A tyrosine sits on a helix of our target, with a glutamine one turn before it and a leucine one turn after. The protein is the transcription antitermination protein NusB from Salmonella gallinarum, and facing that tyrosine is a 67-residue minibinder. However plausible they look, all the structures and binding effects here are computed, not measured.

Here is the target: MKPAARRRARECAVQALYSWQLSQNDIADVEYQFLAEQDVKDVDVLYFRELLSGVATNSAYLDGLMKPYLSRLLEELGQVEKAVLRIALFELSKRSDVPYKVAINEAIELAKTFGAEDSHKFVNGVLDKAAPVIRPNKK

And here is the starting binder: MNIYYFLMKAEKQPEKEFEAFLRRLARRGEEGRRIAAALSAAYRKSPKALQEAVRRYLRARVRRRRR

Our tyrosine is NusB's Tyr18. The binder's first helix lies against it and the target's Gln15 and Phe114, while its fourth helix runs past the target's Leu22 toward Asp29 and Gln33. Every swap is in the binder, and each mutant is built on and compared with the best design so far, which I call the reference.

We begin with Tyr4→Asn + Arg66→Asn, whose predicted effect is that binding gets weaker. In the reference, Tyr4 rests against NusB's Gln15, Ser19, Phe34 and Gln38 and hydrogen-bonds to its Glu37, while Arg66 forms a salt bridge with the target's Asp29. The mutant cannot be placed reliably. Asparagine offers neither a broad ring nor a charge, so either loss could matter.

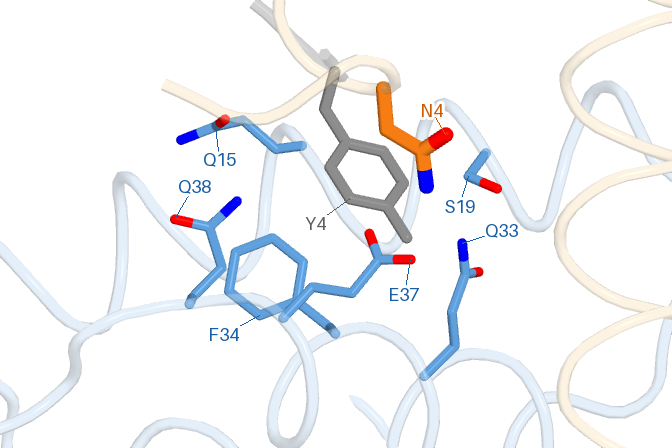
Tyr4→Asn, with the old side chain in gray, the new one in orange, and target residues including Gln15, Phe34 and Glu37 in blue. Here and below, any dashes link polar atoms that lie close in one sampled model; the text counts only contacts that most of the models share.

I flag Arg61→Glu + Arg63→His as probably looser than the reference, going by the prediction. Arg61 pairs with NusB's Glu37, whereas Arg63 only grazes the target's Asn25. We have no trustworthy model of the new contacts, but an acid facing an acid suggests repulsion. The starting design remains our reference.

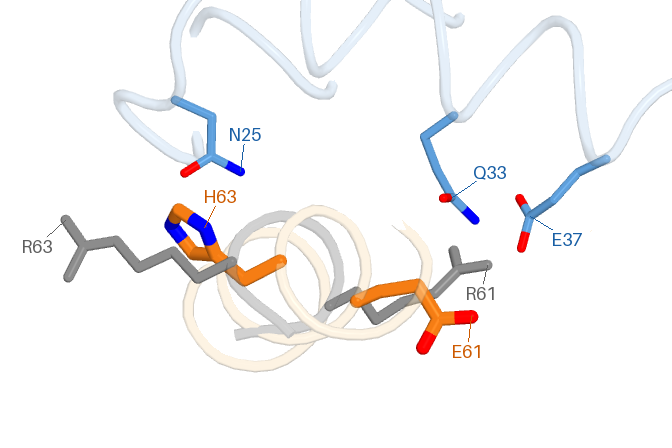
Arg61→Glu + Arg63→His beside the target's Asn25, Gln33 and Glu37.

Judged against the reference, Tyr5→Phe + Leu7→Glu is predicted to diminish binding. Tyr5 leans on NusB's Thr113 and Phe114, and Leu7 just reaches its Tyr18. Phenylalanine keeps the ring but drops the hydroxyl, while glutamate brings a charge near an aromatic surface. With the mutant's position uncertain, we cannot say which matters.

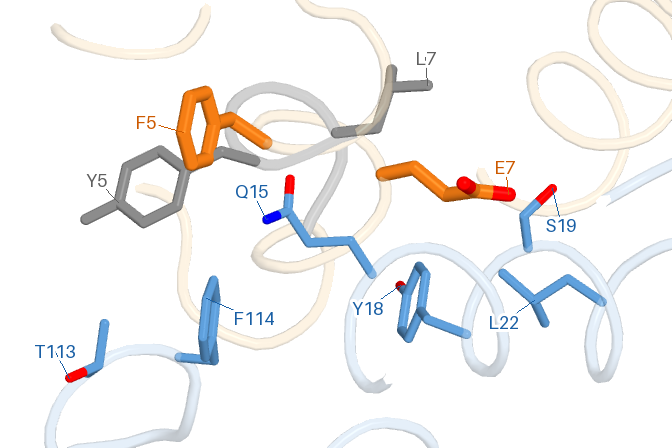
Tyr5→Phe + Leu7→Glu with the target's Tyr18, Thr113 and Phe114.

For Arg59→Tyr + Arg66→Met, the predicted outcome is about the same affinity. Position 59 gives up hydrogen bonds to NusB's Ser23 backbone and Asn25, and lies against that asparagine instead. Met66 trades the salt bridge for packing against the target's Asp29 and Tyr32, while the binder's Arg63 takes over the pairing with Asp29. Gains and losses seem to cancel, and the reference stays.

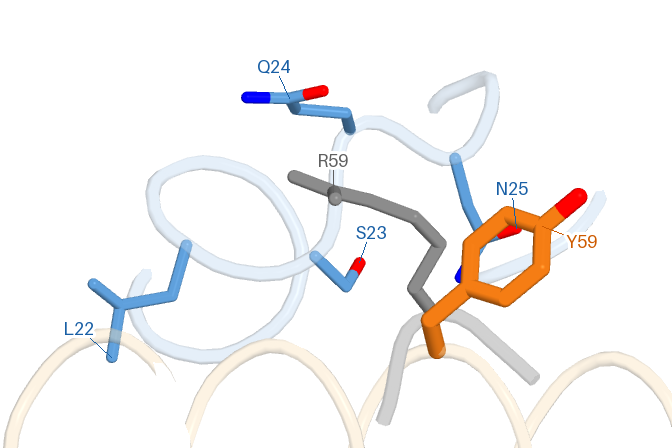
Arg59→Tyr next to the target's Ser23, Gln24 and Asn25.

The sequence containing Val54→Lys is expected to bind more tightly. Valine, on the fourth helix, hardly reaches NusB's Leu22. The longer lysine hydrogen-bonds to the target's Tyr18, and the backbone of the binder's Leu7 gains a bond to that same tyrosine. This lone swap earns the credit, probably through its reach and polar tip, and we carry it forward.

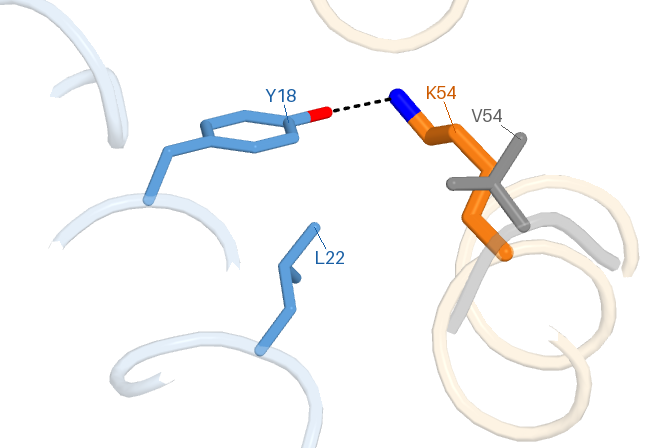
Val54→Lys with the target's Tyr18 and Leu22.

The predicted effect of Lys54→Val + Arg61→Leu is weaker binding. Going back to valine removes the lysine's bond to NusB's Tyr18. Leu61 settles against the target's Gln33 but gives up the salt bridge to Glu37, which also loses its bond from the binder's Tyr4. Undoing the previous gain could be explanation enough, so we learn little about leucine, and we keep Lys54.

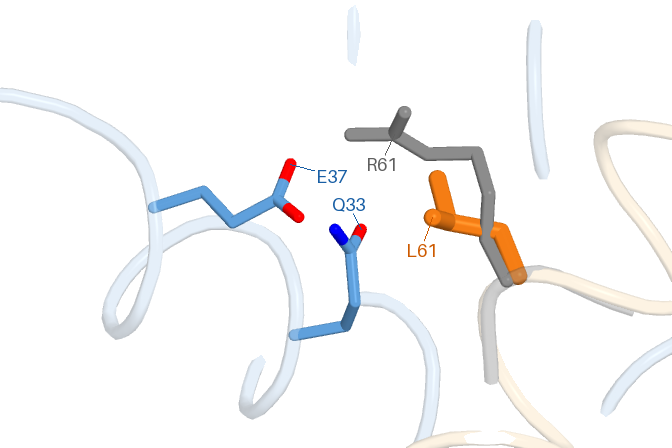
Arg61→Leu beside the target's Gln33 and Glu37.

I flag Lys12→Ser + Arg27→Glu as probably tighter than the reference, as modelled. Lys12 has no lasting contact, whereas the small serine tucks against Ala116 in a NusB loop. Position 27, on the second helix, stays clear of the target either way. A closer fit or the reduced positive charge might help, but we cannot separate the swaps. Both join the reference.

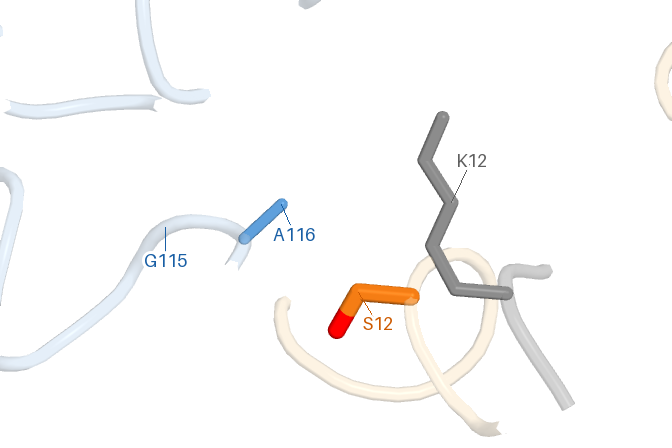
Lys12→Ser near the target's Gly115 and Ala116.

Against that reference, Leu58→Tyr + Arg61→Leu confers improved predicted binding. Tyr58 keeps leucine's contacts with NusB's Tyr18, Ser19 and Leu22, and its backbone bonds to the target's Asn25. The binder's Lys54 now also lies along NusB's Leu22. Leu61 again exchanges the salt bridge for contact with the target's Gln33. Perhaps the larger ring at 58 fills its patch better, and evidently the pair can do without that salt bridge. We keep both.

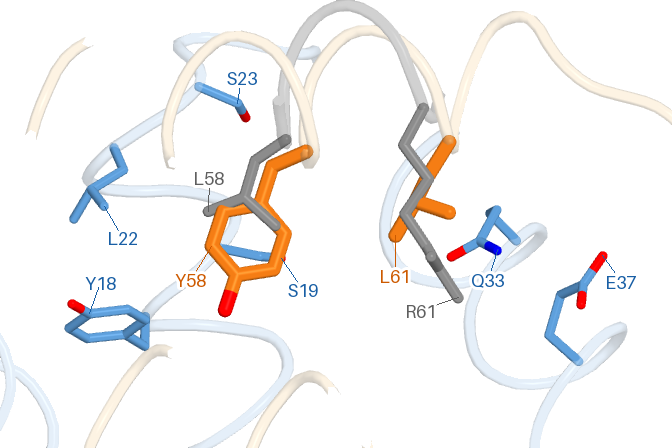
Leu58→Tyr + Arg61→Leu among the target's Tyr18, Ser19, Leu22, Gln33 and Glu37.

For Gln51→Val + Arg55→Tyr, the prediction is a large loss of affinity. Both original residues merely brush NusB around its Leu22, and the mutant finds no convincing placement. Such light contacts do not explain the drop, though valine is a poor helix former and a rigid ring might crowd this edge.

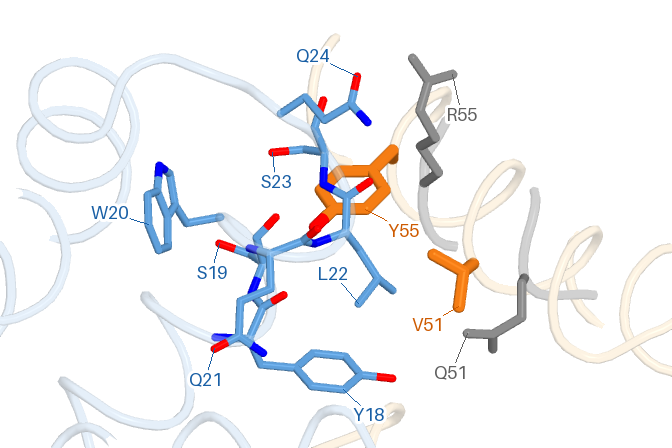
Gln51→Val + Arg55→Tyr, laid onto the earlier design's pose, near the target's Leu22, Ser23 and Gln24.

The sequence containing Met8→Val + Leu61→Arg is modelled as binding far more loosely. Met8 reaches in among NusB's Val14, Gln15, Tyr18, Val80 and Phe114. The short, branched replacement loses both target valines, and the binder's Lys9 lets go of the target's Gly115 backbone. Arg61 recovers its salt bridge to NusB's Glu37 without rescuing the mutant. I suspect the underfilled hydrophobic pocket, although that swap is not tested alone.

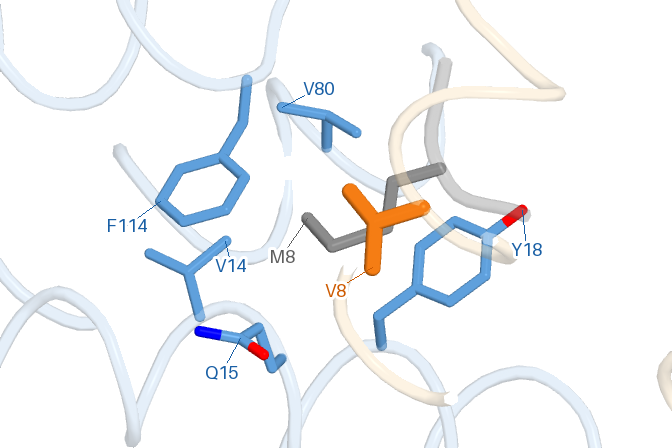
Met8→Val amid the target's Val14, Gln15, Tyr18, Val80 and Phe114.

The expected effect of Leu22→Met is that binding weakens. This is the binder's own Leu22, on its second helix, and neither side chain holds a contact with NusB. The interface offers no explanation, though the binder's internal packing may be disturbed.

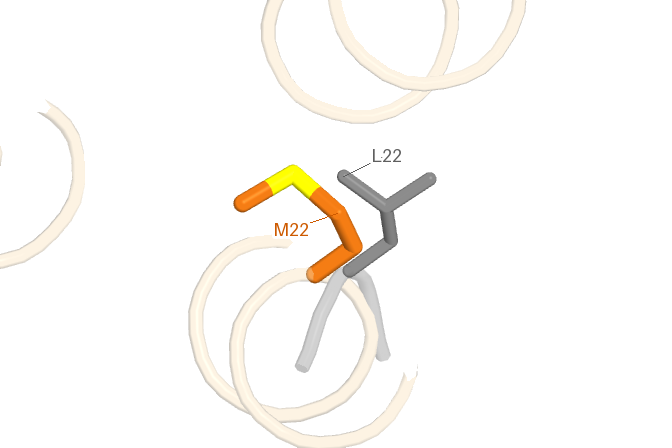
The binder's Leu22→Met, with no target residue close enough to draw.

On the prediction, I flag Lys54→Phe + Leu61→Ile as probably much looser than the reference. Phenylalanine cannot reproduce lysine's hydrogen bond to NusB's Tyr18. Isoleucine branches closer to the backbone than leucine and may sit less comfortably against the target's Gln33. Both ideas are inferences, because this mutant yields no dependable complex.

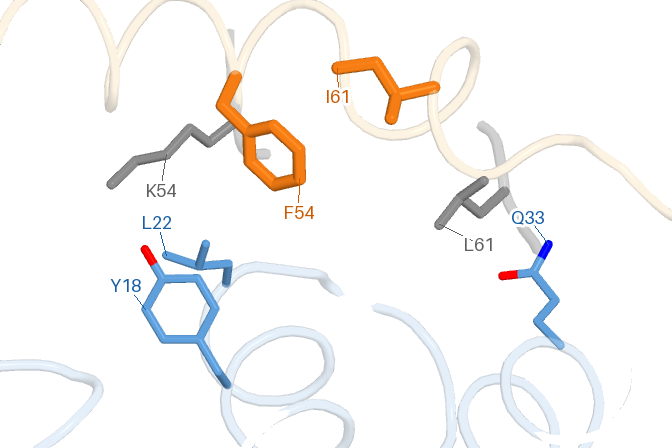
Lys54→Phe + Leu61→Ile with the target's Tyr18, Leu22 and Gln33.

Judged against the reference, Ala60→Glu + Arg65→Leu is expected to improve binding. Arg65 only skims NusB's Tyr32, whereas leucine nestles against both that ring and the neighboring Gln33. Position 60 makes no stable contact before or after. The added nonpolar packing is the natural reading, though Glu60 could contribute indirectly. Both swaps enter the reference.

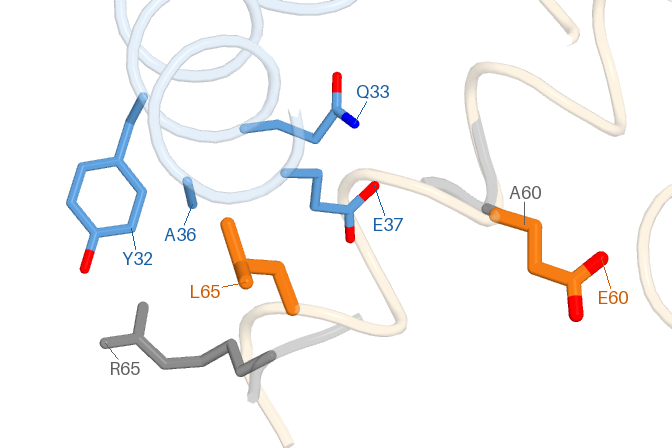
Ala60→Glu + Arg65→Leu with the target's Tyr32, Gln33, Ala36 and Glu37.

For Gln51→Leu, the predicted outcome is a loss of affinity. Glutamine sits at the fringe of NusB's Tyr18 and Leu22, and leucine makes firmer contact with the latter. So an added contact does not guarantee a gain. This rim position may prefer a polar side chain, and we retain the glutamine.

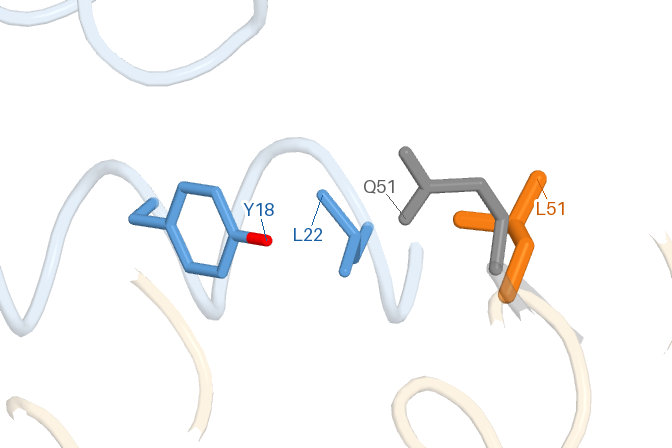
Gln51→Leu beside the target's Tyr18 and Leu22.

The sequence containing Glu11→Met + Leu65→Thr is predicted to bind far more loosely. Glu11 has no regular partner on NusB, while Leu65 covers the target's Tyr32 and Gln33. Threonine is smaller, more polar and less suited to a helix, so it may forfeit that packing. The mutant's placement is unreliable, however, and Met11 may share the blame.

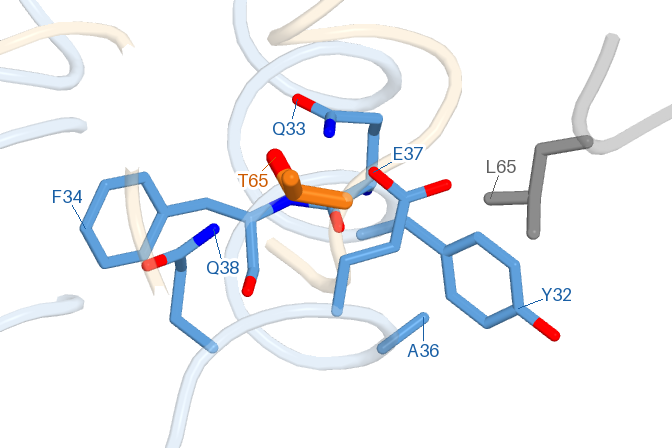
Leu65→Thr, laid onto the earlier design's pose, near the target's Tyr32, Gln33 and Ala36.

The predicted effect of Tyr5→Thr + Lys9→Ala is much weaker binding. Tyr5 lies against NusB's Thr113 and Phe114, while Lys9 runs along that phenylalanine and hydrogen-bonds to the target backbone at Thr113 and Gly115. Thr5 still touches NusB's Phe114 and picks up its Gln15, but Ala9 holds nothing, and the binder's Met8 slips off the target's Val14. Shortening both side chains appears to loosen the first helix's modelled grip.

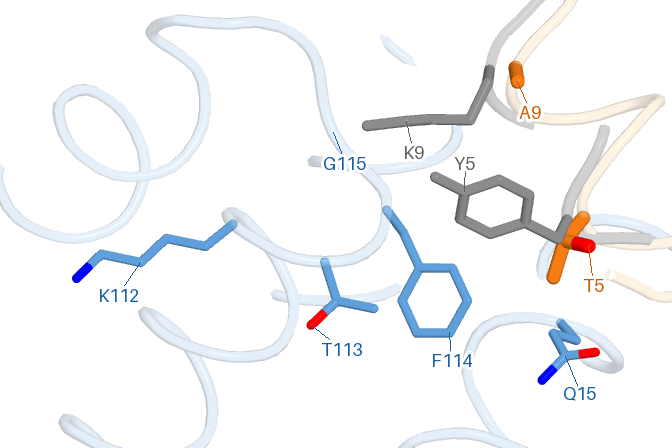
Tyr5→Thr + Lys9→Ala with the target's Gln15, Thr113, Phe114 and Gly115.

I flag Asn2→Asp + Arg55→Glu, which is computed to be far looser than the reference. Asn2, just ahead of the first helix, hydrogen-bonds to NusB's Gln15 and Gln38, which aspartate scarcely touches. In the current reference, Arg55 bonds to the backbone of the target's Leu22. Glutamate keeps the packing there but loses the bond, and the binder's Arg59 loses its own to the target's Ser23. Both swaps replace hydrogen-bond donors with acids, which plausibly accounts for the damage.

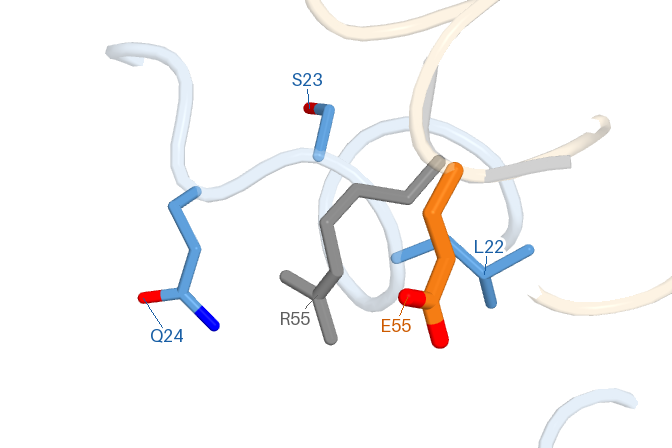
Arg55→Glu next to the target's Leu22, Ser23 and Gln24.

Judged against the reference, Ile35→Leu greatly diminishes predicted binding. Neither residue engages NusB from its place on the third helix, and the binder's Glu11 even gains a hydrogen bond to the target's Tyr18. The contacts leave this unexplained. Possibly the shape of isoleucine helps hold the binding helices in position.

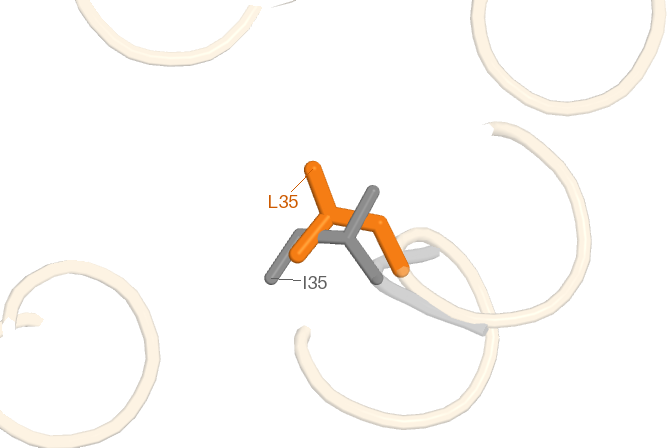
The binder's Ile35→Leu, with no target residue near enough to appear.

The best design, then, carries Lys12→Ser + Arg27→Glu + Val54→Lys + Leu58→Tyr + Ala60→Glu + Arg61→Leu + Arg65→Leu. It is predicted to bind far better than the start, and its interface is modelled with confidence.

Here is its sequence: MNIYYFLMKAESQPEKEFEAFLRRLAERGEEGRRIAAALSAAYRKSPKALQEAKRRYYRELVRRLRR

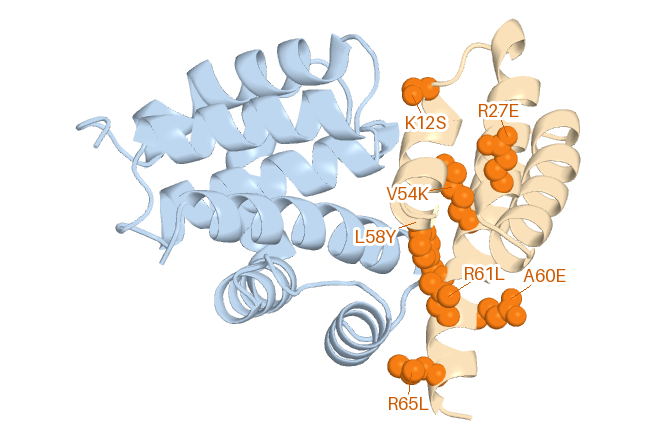
The whole final complex, with the target in pale blue, the binder in pale orange, and side chains that differ from the start as orange spheres.

So what does NusB want from a binder? Around the first helix, the predictions favor a long, flexible hydrophobic residue at position 8, reaching the target's Val14, Val80 and Phe114. They favor keeping a neutral amide at 2, tyrosines at 4 and 5, and a lysine at 9 that can donate hydrogen bonds to the target backbone, with a small serine at 12.

Along the fourth helix, the clearest predicted gain is lysine at 54, bonding to NusB's Tyr18. The favored design sets an aromatic ring at 58 against that same tyrosine, arginines at 55 and 59 against the target backbone at Leu22 and Ser23, and nonpolar side chains at 61, 62 and 65 around the target's Gln33 and Tyr32. Arg66 pairs with NusB's Asp29, although another arginine seems able to stand in. Most of these preferences come from paired swaps, and position 62 is never varied, so individual assignments are tentative.

The predictions argue against shortening the first helix's contact residues, replacing the hydrogen-bond donors at 2 and 55 with acids, and putting a hydrophobic residue at 51. They also favor leaving the binder's Leu22 and Ile35 alone, since even conservative swaps there, away from the interface, reduce the computed affinity.